The target is a gamma carbonic anhydrase family protein from Actinomycetota.

Target sequence: MTEDLATIVGRGCTIGHLAHLEGCTVEDEALVGTGSIVLHEAVIGARALVGAGAVVPGRMHVPPGSMALGTPAKIREGVDTDPLILPGVKTYISRGRTFREQMRRID

Starting nanobody binder, numbered sequentially along the chain: QVQLQESGGGLVQAGGSLRLSCVASGRISSSYRMVWFRQAPGKERKFVAAIWGGNPVMAESVKGRFTISRDNAKNTVHLQMNSLKPEDTAVYYCHSIDLDNGTEYWGKGTQVTVSS

All structures and binding outcomes described here are computational predictions, not measurements.

## Gly102Lys

Gly102Lys, in the binder's CDR3 loop, is expected to weaken binding greatly. The glycine only grazes target Leu18, and with lysine the binder cannot be placed reliably on the target. So light a contact does not explain the loss. The starting design remains the running best.

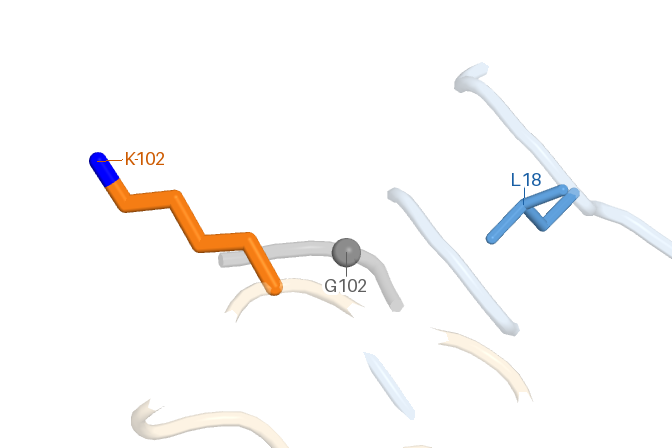
Gly102Lys is overlaid on the earlier pose, with the old residue gray, the new side chain orange and target Leu18 blue. Only one of the repeated predictions is pictured each time, with dashes for its possible hydrogen bonds; the discussion ignores those that don't recur across predictions.

## Gly102Ile

If Gly102Ile is made instead, the running best is predicted to remain by far the better binder. The glancing contact with target Leu18 again gives way to an uncertain placement. Because isoleucine is uncharged, positive charge alone cannot account for both losses.

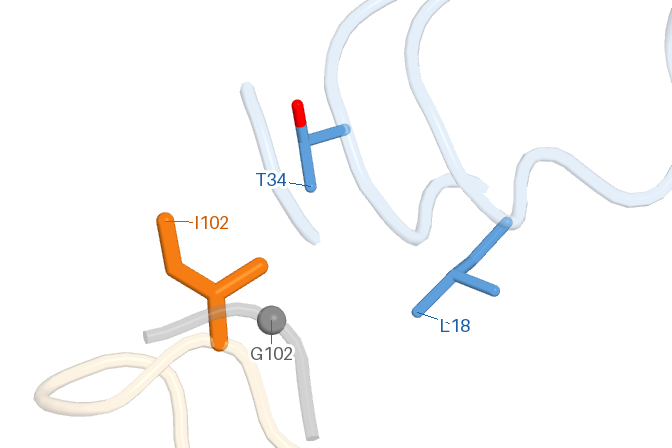
Gly102Ile is overlaid on the earlier pose beside target Leu18 and Thr34.

## Pro56Thr

Pro56Thr, in CDR2, tightens the binder's predicted hold on the target. Proline makes no consistent contact, whereas threonine brushes target Pro72. That contact is marginal, so the gain may instead come from freeing the backbone from the proline ring. The substitution is carried forward.

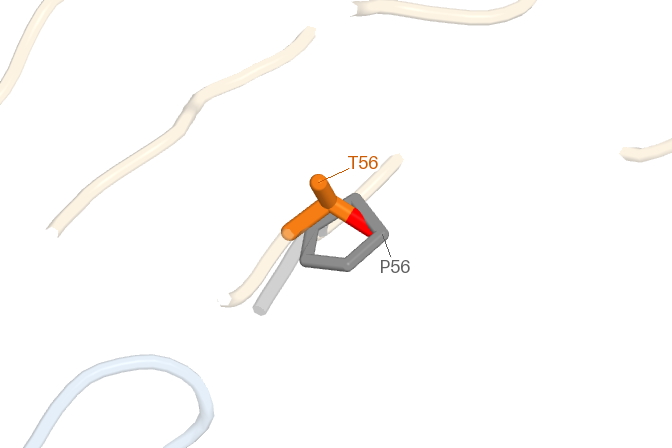
Pro56Thr is shown with no target residue close enough to draw.

## Glu104Met

The computed effect of Glu104Met, in CDR3, on binding is strongly unfavorable. Glutamate rests against target Leu18, while the variant has no dependable binding geometry. Methionine would ordinarily suit a leucine neighbor, which suggests that glutamate contributes more than nonpolar contact.

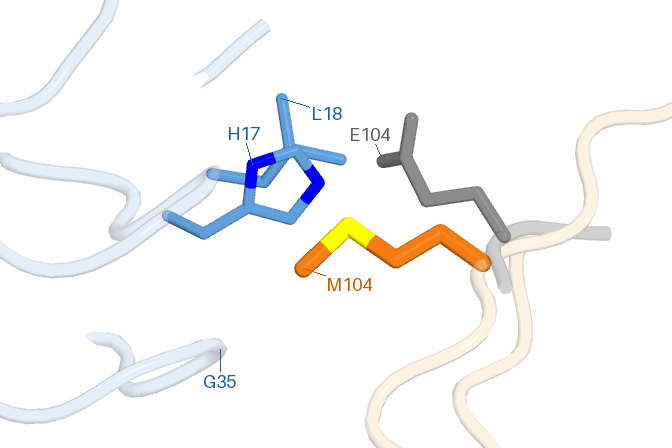
Glu104Met is shown with target His17, Leu18 and Gly35.

## Arg33Leu, Val57Met and Leu99Met

Carrying Arg33Leu, Val57Met and Leu99Met, the binder forms a much weaker predicted interaction than the running best. Beforehand, Arg33 in CDR1 hydrogen-bonds to the backbone of target Gly35 and Gly53 and lies against Ile37. Val57 in CDR2 meets target Val55, Pro57, Thr71 and Pro72, and Leu99 in CDR3 covers target Gly53.

The variant cannot be positioned with confidence. A leucine side chain cannot supply arginine's hydrogen bonds, but any of the three substitutions could be responsible.

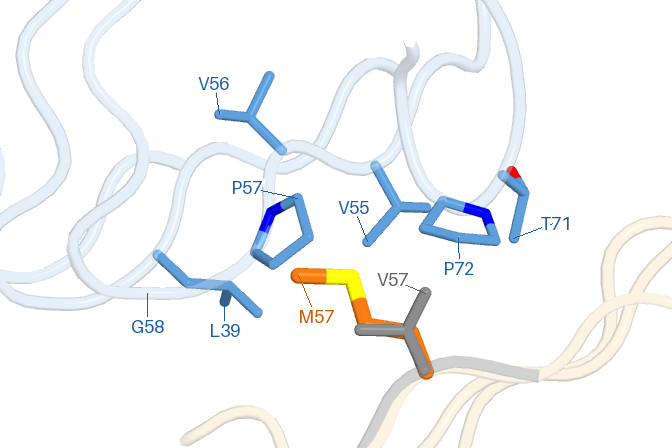
Val57Met is overlaid on the earlier pose among target residues including Val55, Pro57, Thr71 and Pro72.

## Glu104Arg

Glu104Arg is expected to weaken binding sharply. Glutamate's contact with target Leu18 is replaced by an unreliable placement of the whole binder. Both neutral methionine and positive arginine fare poorly here, so the negative charge may matter, although the contacts reveal no charged partner.

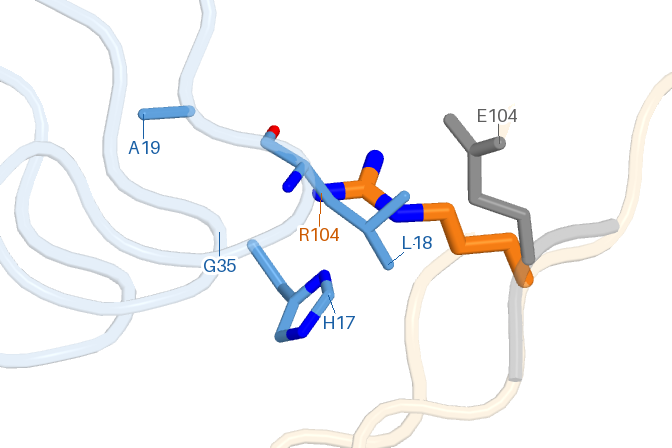
Glu104Arg is overlaid on the earlier pose near target His17, Leu18, Ala19 and Gly35.

## Arg33Gln, Val35Trp and Gly102Leu

If Arg33Gln, Val35Trp and Gly102Leu are made together, the running best is predicted to stay far ahead as a binder. The original residues provide the hydrogen bonds to target Gly35 and Gly53, CDR1 contacts with target Ile37 and a light touch on target Leu18. The variant's position is uncertain. Tryptophan may crowd target Ile37, but its effect is not isolated.

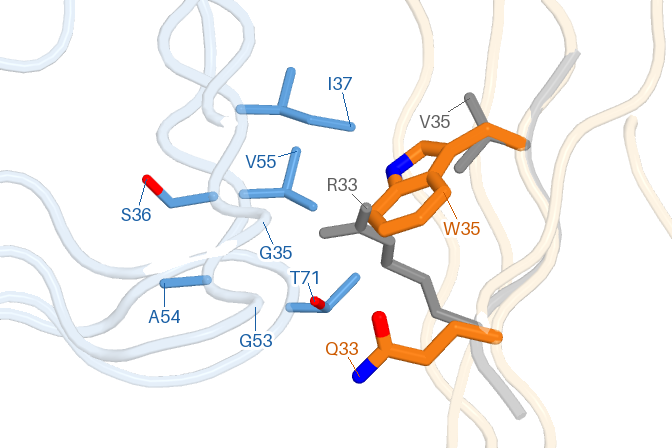
Arg33Gln and Val35Trp are overlaid on the earlier pose near target residues including Gly35, Ile37 and Gly53.

## Leu99Ala

Leu99Ala leaves the binder's modelled hold much looser than that of the running best. Leucine lies over target Gly53, and with alanine no clear binding arrangement emerges. Glycine offers only backbone as a contact surface, and a methyl group is probably too short to reach it.

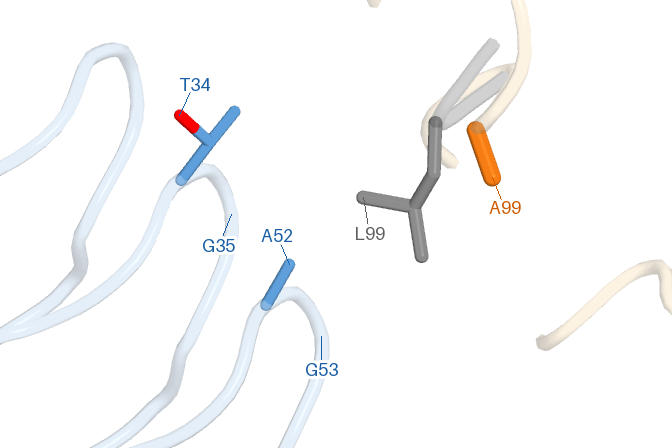
Leu99Ala is overlaid on the earlier pose with target Thr34, Gly35, Ala52 and Gly53.

## Gly102Ser

The predicted effect of Gly102Ser on binding is favorable. Serine keeps the faint contact with target Leu18 and adds another with Thr34. Its hydroxyl may suit the surroundings of that polar threonine better than the lysine or isoleucine side chain does. Ser102 joins Thr56 in the running best.

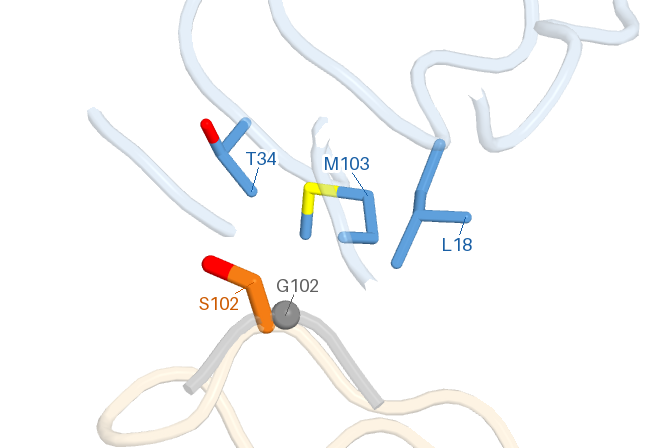
Gly102Ser is shown near target Leu18, Thr34 and Met103, with the old binder overlaid on the new pose.

## Val35Ala

With Val35Ala, in CDR1, the binder forms a far weaker computed interaction than the running best. Valine sits against target Ile37, whereas the alanine variant has no trustworthy placement. Removing two methyl groups plausibly opens a gap in this hydrophobic contact.

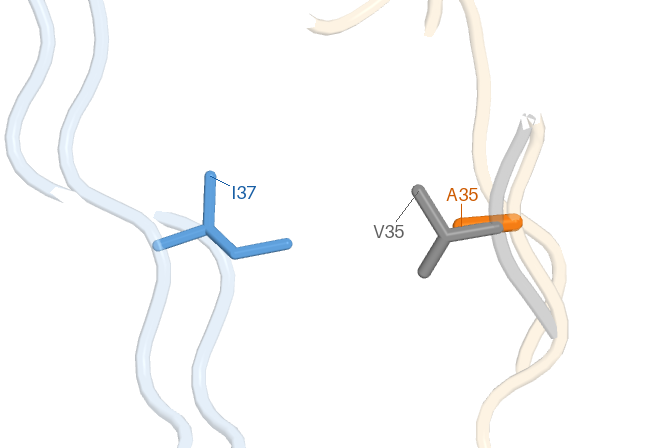
Val35Ala is overlaid on the earlier pose beside target Ile37.

## Ser102Glu

Ser102Glu is expected to improve binding. Serine only skims target Leu18 and Thr34, while glutamate settles against Thr34. The longer side chain may reach the threonine more fully while remaining polar, though no salt bridge appears for it. This variant becomes the running best.

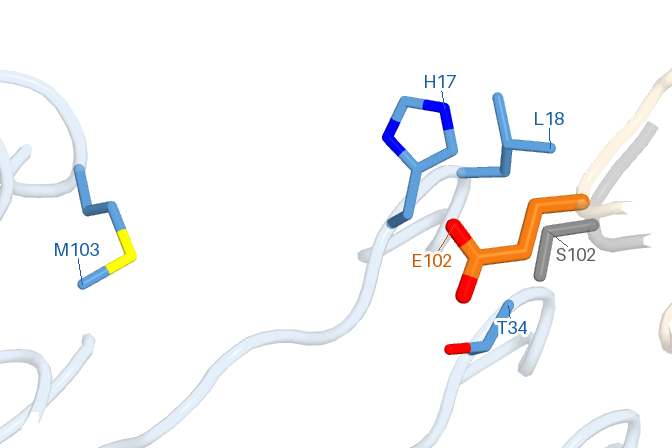
Ser102Glu is shown with target His17, Leu18, Thr34 and Met103.

## Arg33Gln

If Arg33Gln is made alone, the running best is predicted to be much the better binder. Glutamine hydrogen-bonds to target Thr71 but gives up the bonds to the Gly35 and Gly53 backbone and the contact with Ile37. Binder Trp52 also loses contact with target Gly53. Arginine's reach and multiple hydrogen-bond donors probably let it bridge two target loops in a way glutamine cannot.

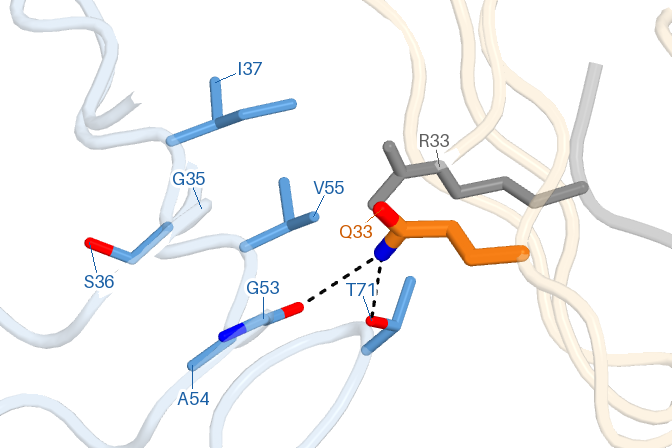
Arg33Gln is shown among target residues including Gly35, Ile37, Gly53 and Thr71.

## Asn101Glu

Asn101Glu, in CDR3, leaves the predicted hold about as it was. Neither side chain engages the target consistently, which suggests that extra negative charge on this loop is not enough to help. The running best keeps Asn101.

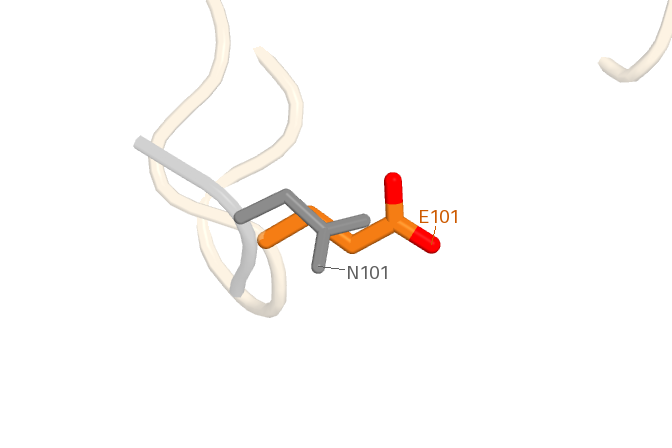
Asn101Glu is shown with no target residue near enough to draw.

## Leu99Ile

The computed effect of Leu99Ile on binding is roughly neutral. Leucine contacts target Thr34 and Gly53, and isoleucine contacts Ala52 and Gly53. Together with the alanine result, this suggests that enough nonpolar bulk to cover Gly53 matters more than exact shape. The binder retains Leu99.

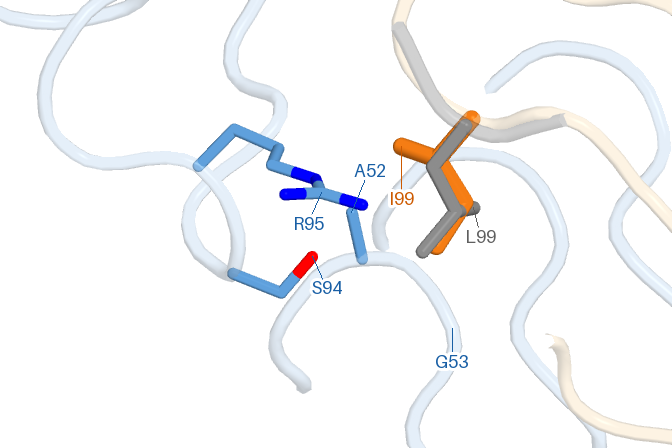
Leu99Ile is shown near target Ala52, Gly53, Ser94 and Arg95, with the old binder overlaid on the new pose.

## Glu102Tyr

Carrying Glu102Tyr, the binder forms a weaker predicted interaction than the running best. Tyrosine still leans on target Thr34, but a salt bridge between binder Glu60 and target Arg59 disappears. The ring may shift the binder enough to disturb another part of the interface. The binder keeps Glu102.

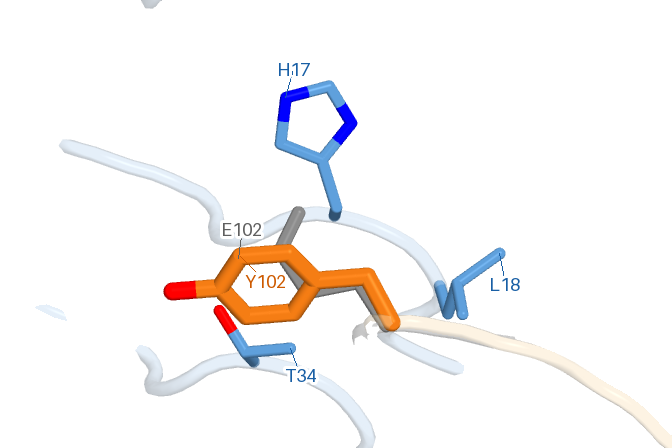
Glu102Tyr is shown with target His17, Leu18 and Thr34.

## Ser29Phe

Ser29Phe, in CDR1, is expected to leave binding essentially unchanged. Neither residue makes a lasting contact with the target, so the added ring apparently has nothing to engage. The substitution is not carried forward.

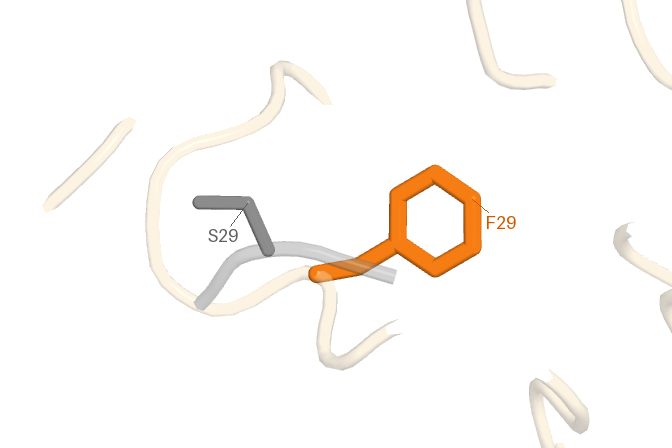
Ser29Phe is shown with the old binder overlaid on the new pose and no target residue close enough to draw.

## Asn55Asp

If Asn55Asp is made in CDR2, the variant is predicted to roughly match the running best. The two similarly shaped side chains both graze target Thr71 and Pro72, neither of which offers a charged partner. The running best is unchanged.

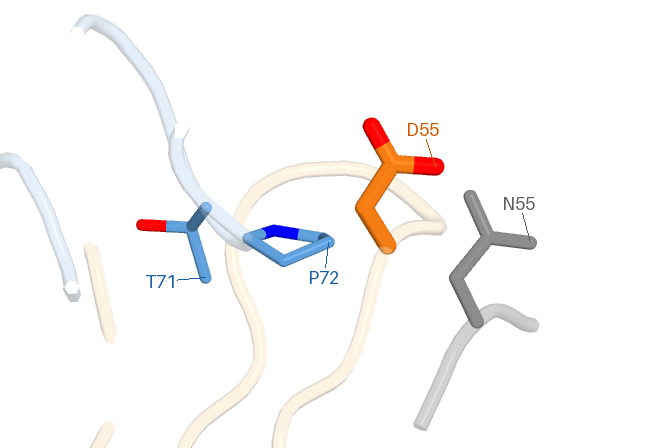
Asn55Asp is shown beside target Thr71 and Pro72.

## Trp52Phe, Asn55Asp and Ile97Phe

Trp52Phe, Asn55Asp and Ile97Phe together tighten the binder's predicted hold, and all three are kept. In CDR3, Ile97 contacts only target Leu18, whereas Phe97 extends across Leu18, Thr34, Gly35 and Gly53. In CDR2, Phe52 keeps tryptophan's contact with target Thr71 but not with Gly53, and Asp55 still brushes target Thr71 and Pro72. Target Val55 gains contact with binder Arg33 and loses it with binder Phe47.

A flat ring suits exposed glycine backbone, making Phe97 a plausible contributor. However, only Asn55Asp is tested alone, with a neutral result, so the gain cannot be assigned to one substitution.

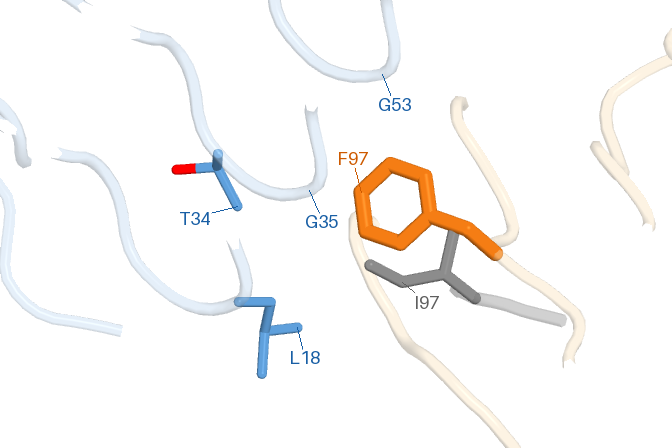
Ile97Phe is shown with target Leu18, Thr34, Gly35 and Gly53.

## Overall best design

The best design carries Trp52Phe, Asn55Asp, Pro56Thr, Ile97Phe and Gly102Glu. It is predicted to bind far better than the starting design, and its interface is modelled with confidence.

Final sequence: QVQLQESGGGLVQAGGSLRLSCVASGRISSSYRMVWFRQAPGKERKFVAAIFGGDTVMAESVKGRFTISRDNAKNTVHLQMNSLKPEDTAVYYCHSFDLDNETEYWGKGTQVTVSS

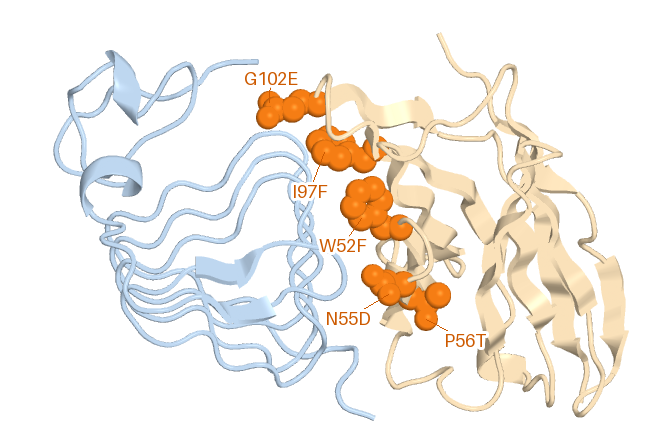
The final complex is shown with the target pale blue, the binder pale orange and the side chains that differ from the start as orange spheres.

## What the predictions favor

The predictions favor a binder that combines backbone hydrogen bonds with close nonpolar contact across the target's loops. Binder Arg33 bridges target Gly35 and Gly53, and binder Val35 fits against target Ile37. In CDR3, they favor leucine or isoleucine at 99, glutamate at 104 beside target Leu18, and glutamate, or less so serine, at 102 beside target Thr34. Threonine is preferred to proline at binder position 56, while Phe52 and Phe97 are supported only as a set with Asp55.

Binder Val57 covers target Val55, Pro57 and Pro72. The framework also contributes, though no variant tests it: Phe37 meets target His20, Lys46 and Phe47 hydrogen-bond to target Glu3 and Glu22 respectively, and Phe47 lies against target Ile37 and Leu39.

In the binder, the predictions argue against glutamine at 33, alanine at 35 or 99, methionine or arginine at 104, and lysine, isoleucine or tyrosine in place of glutamate at 102. The single substitutions at 29, 55 and 101, where contact is faint or absent, offer no predicted gain.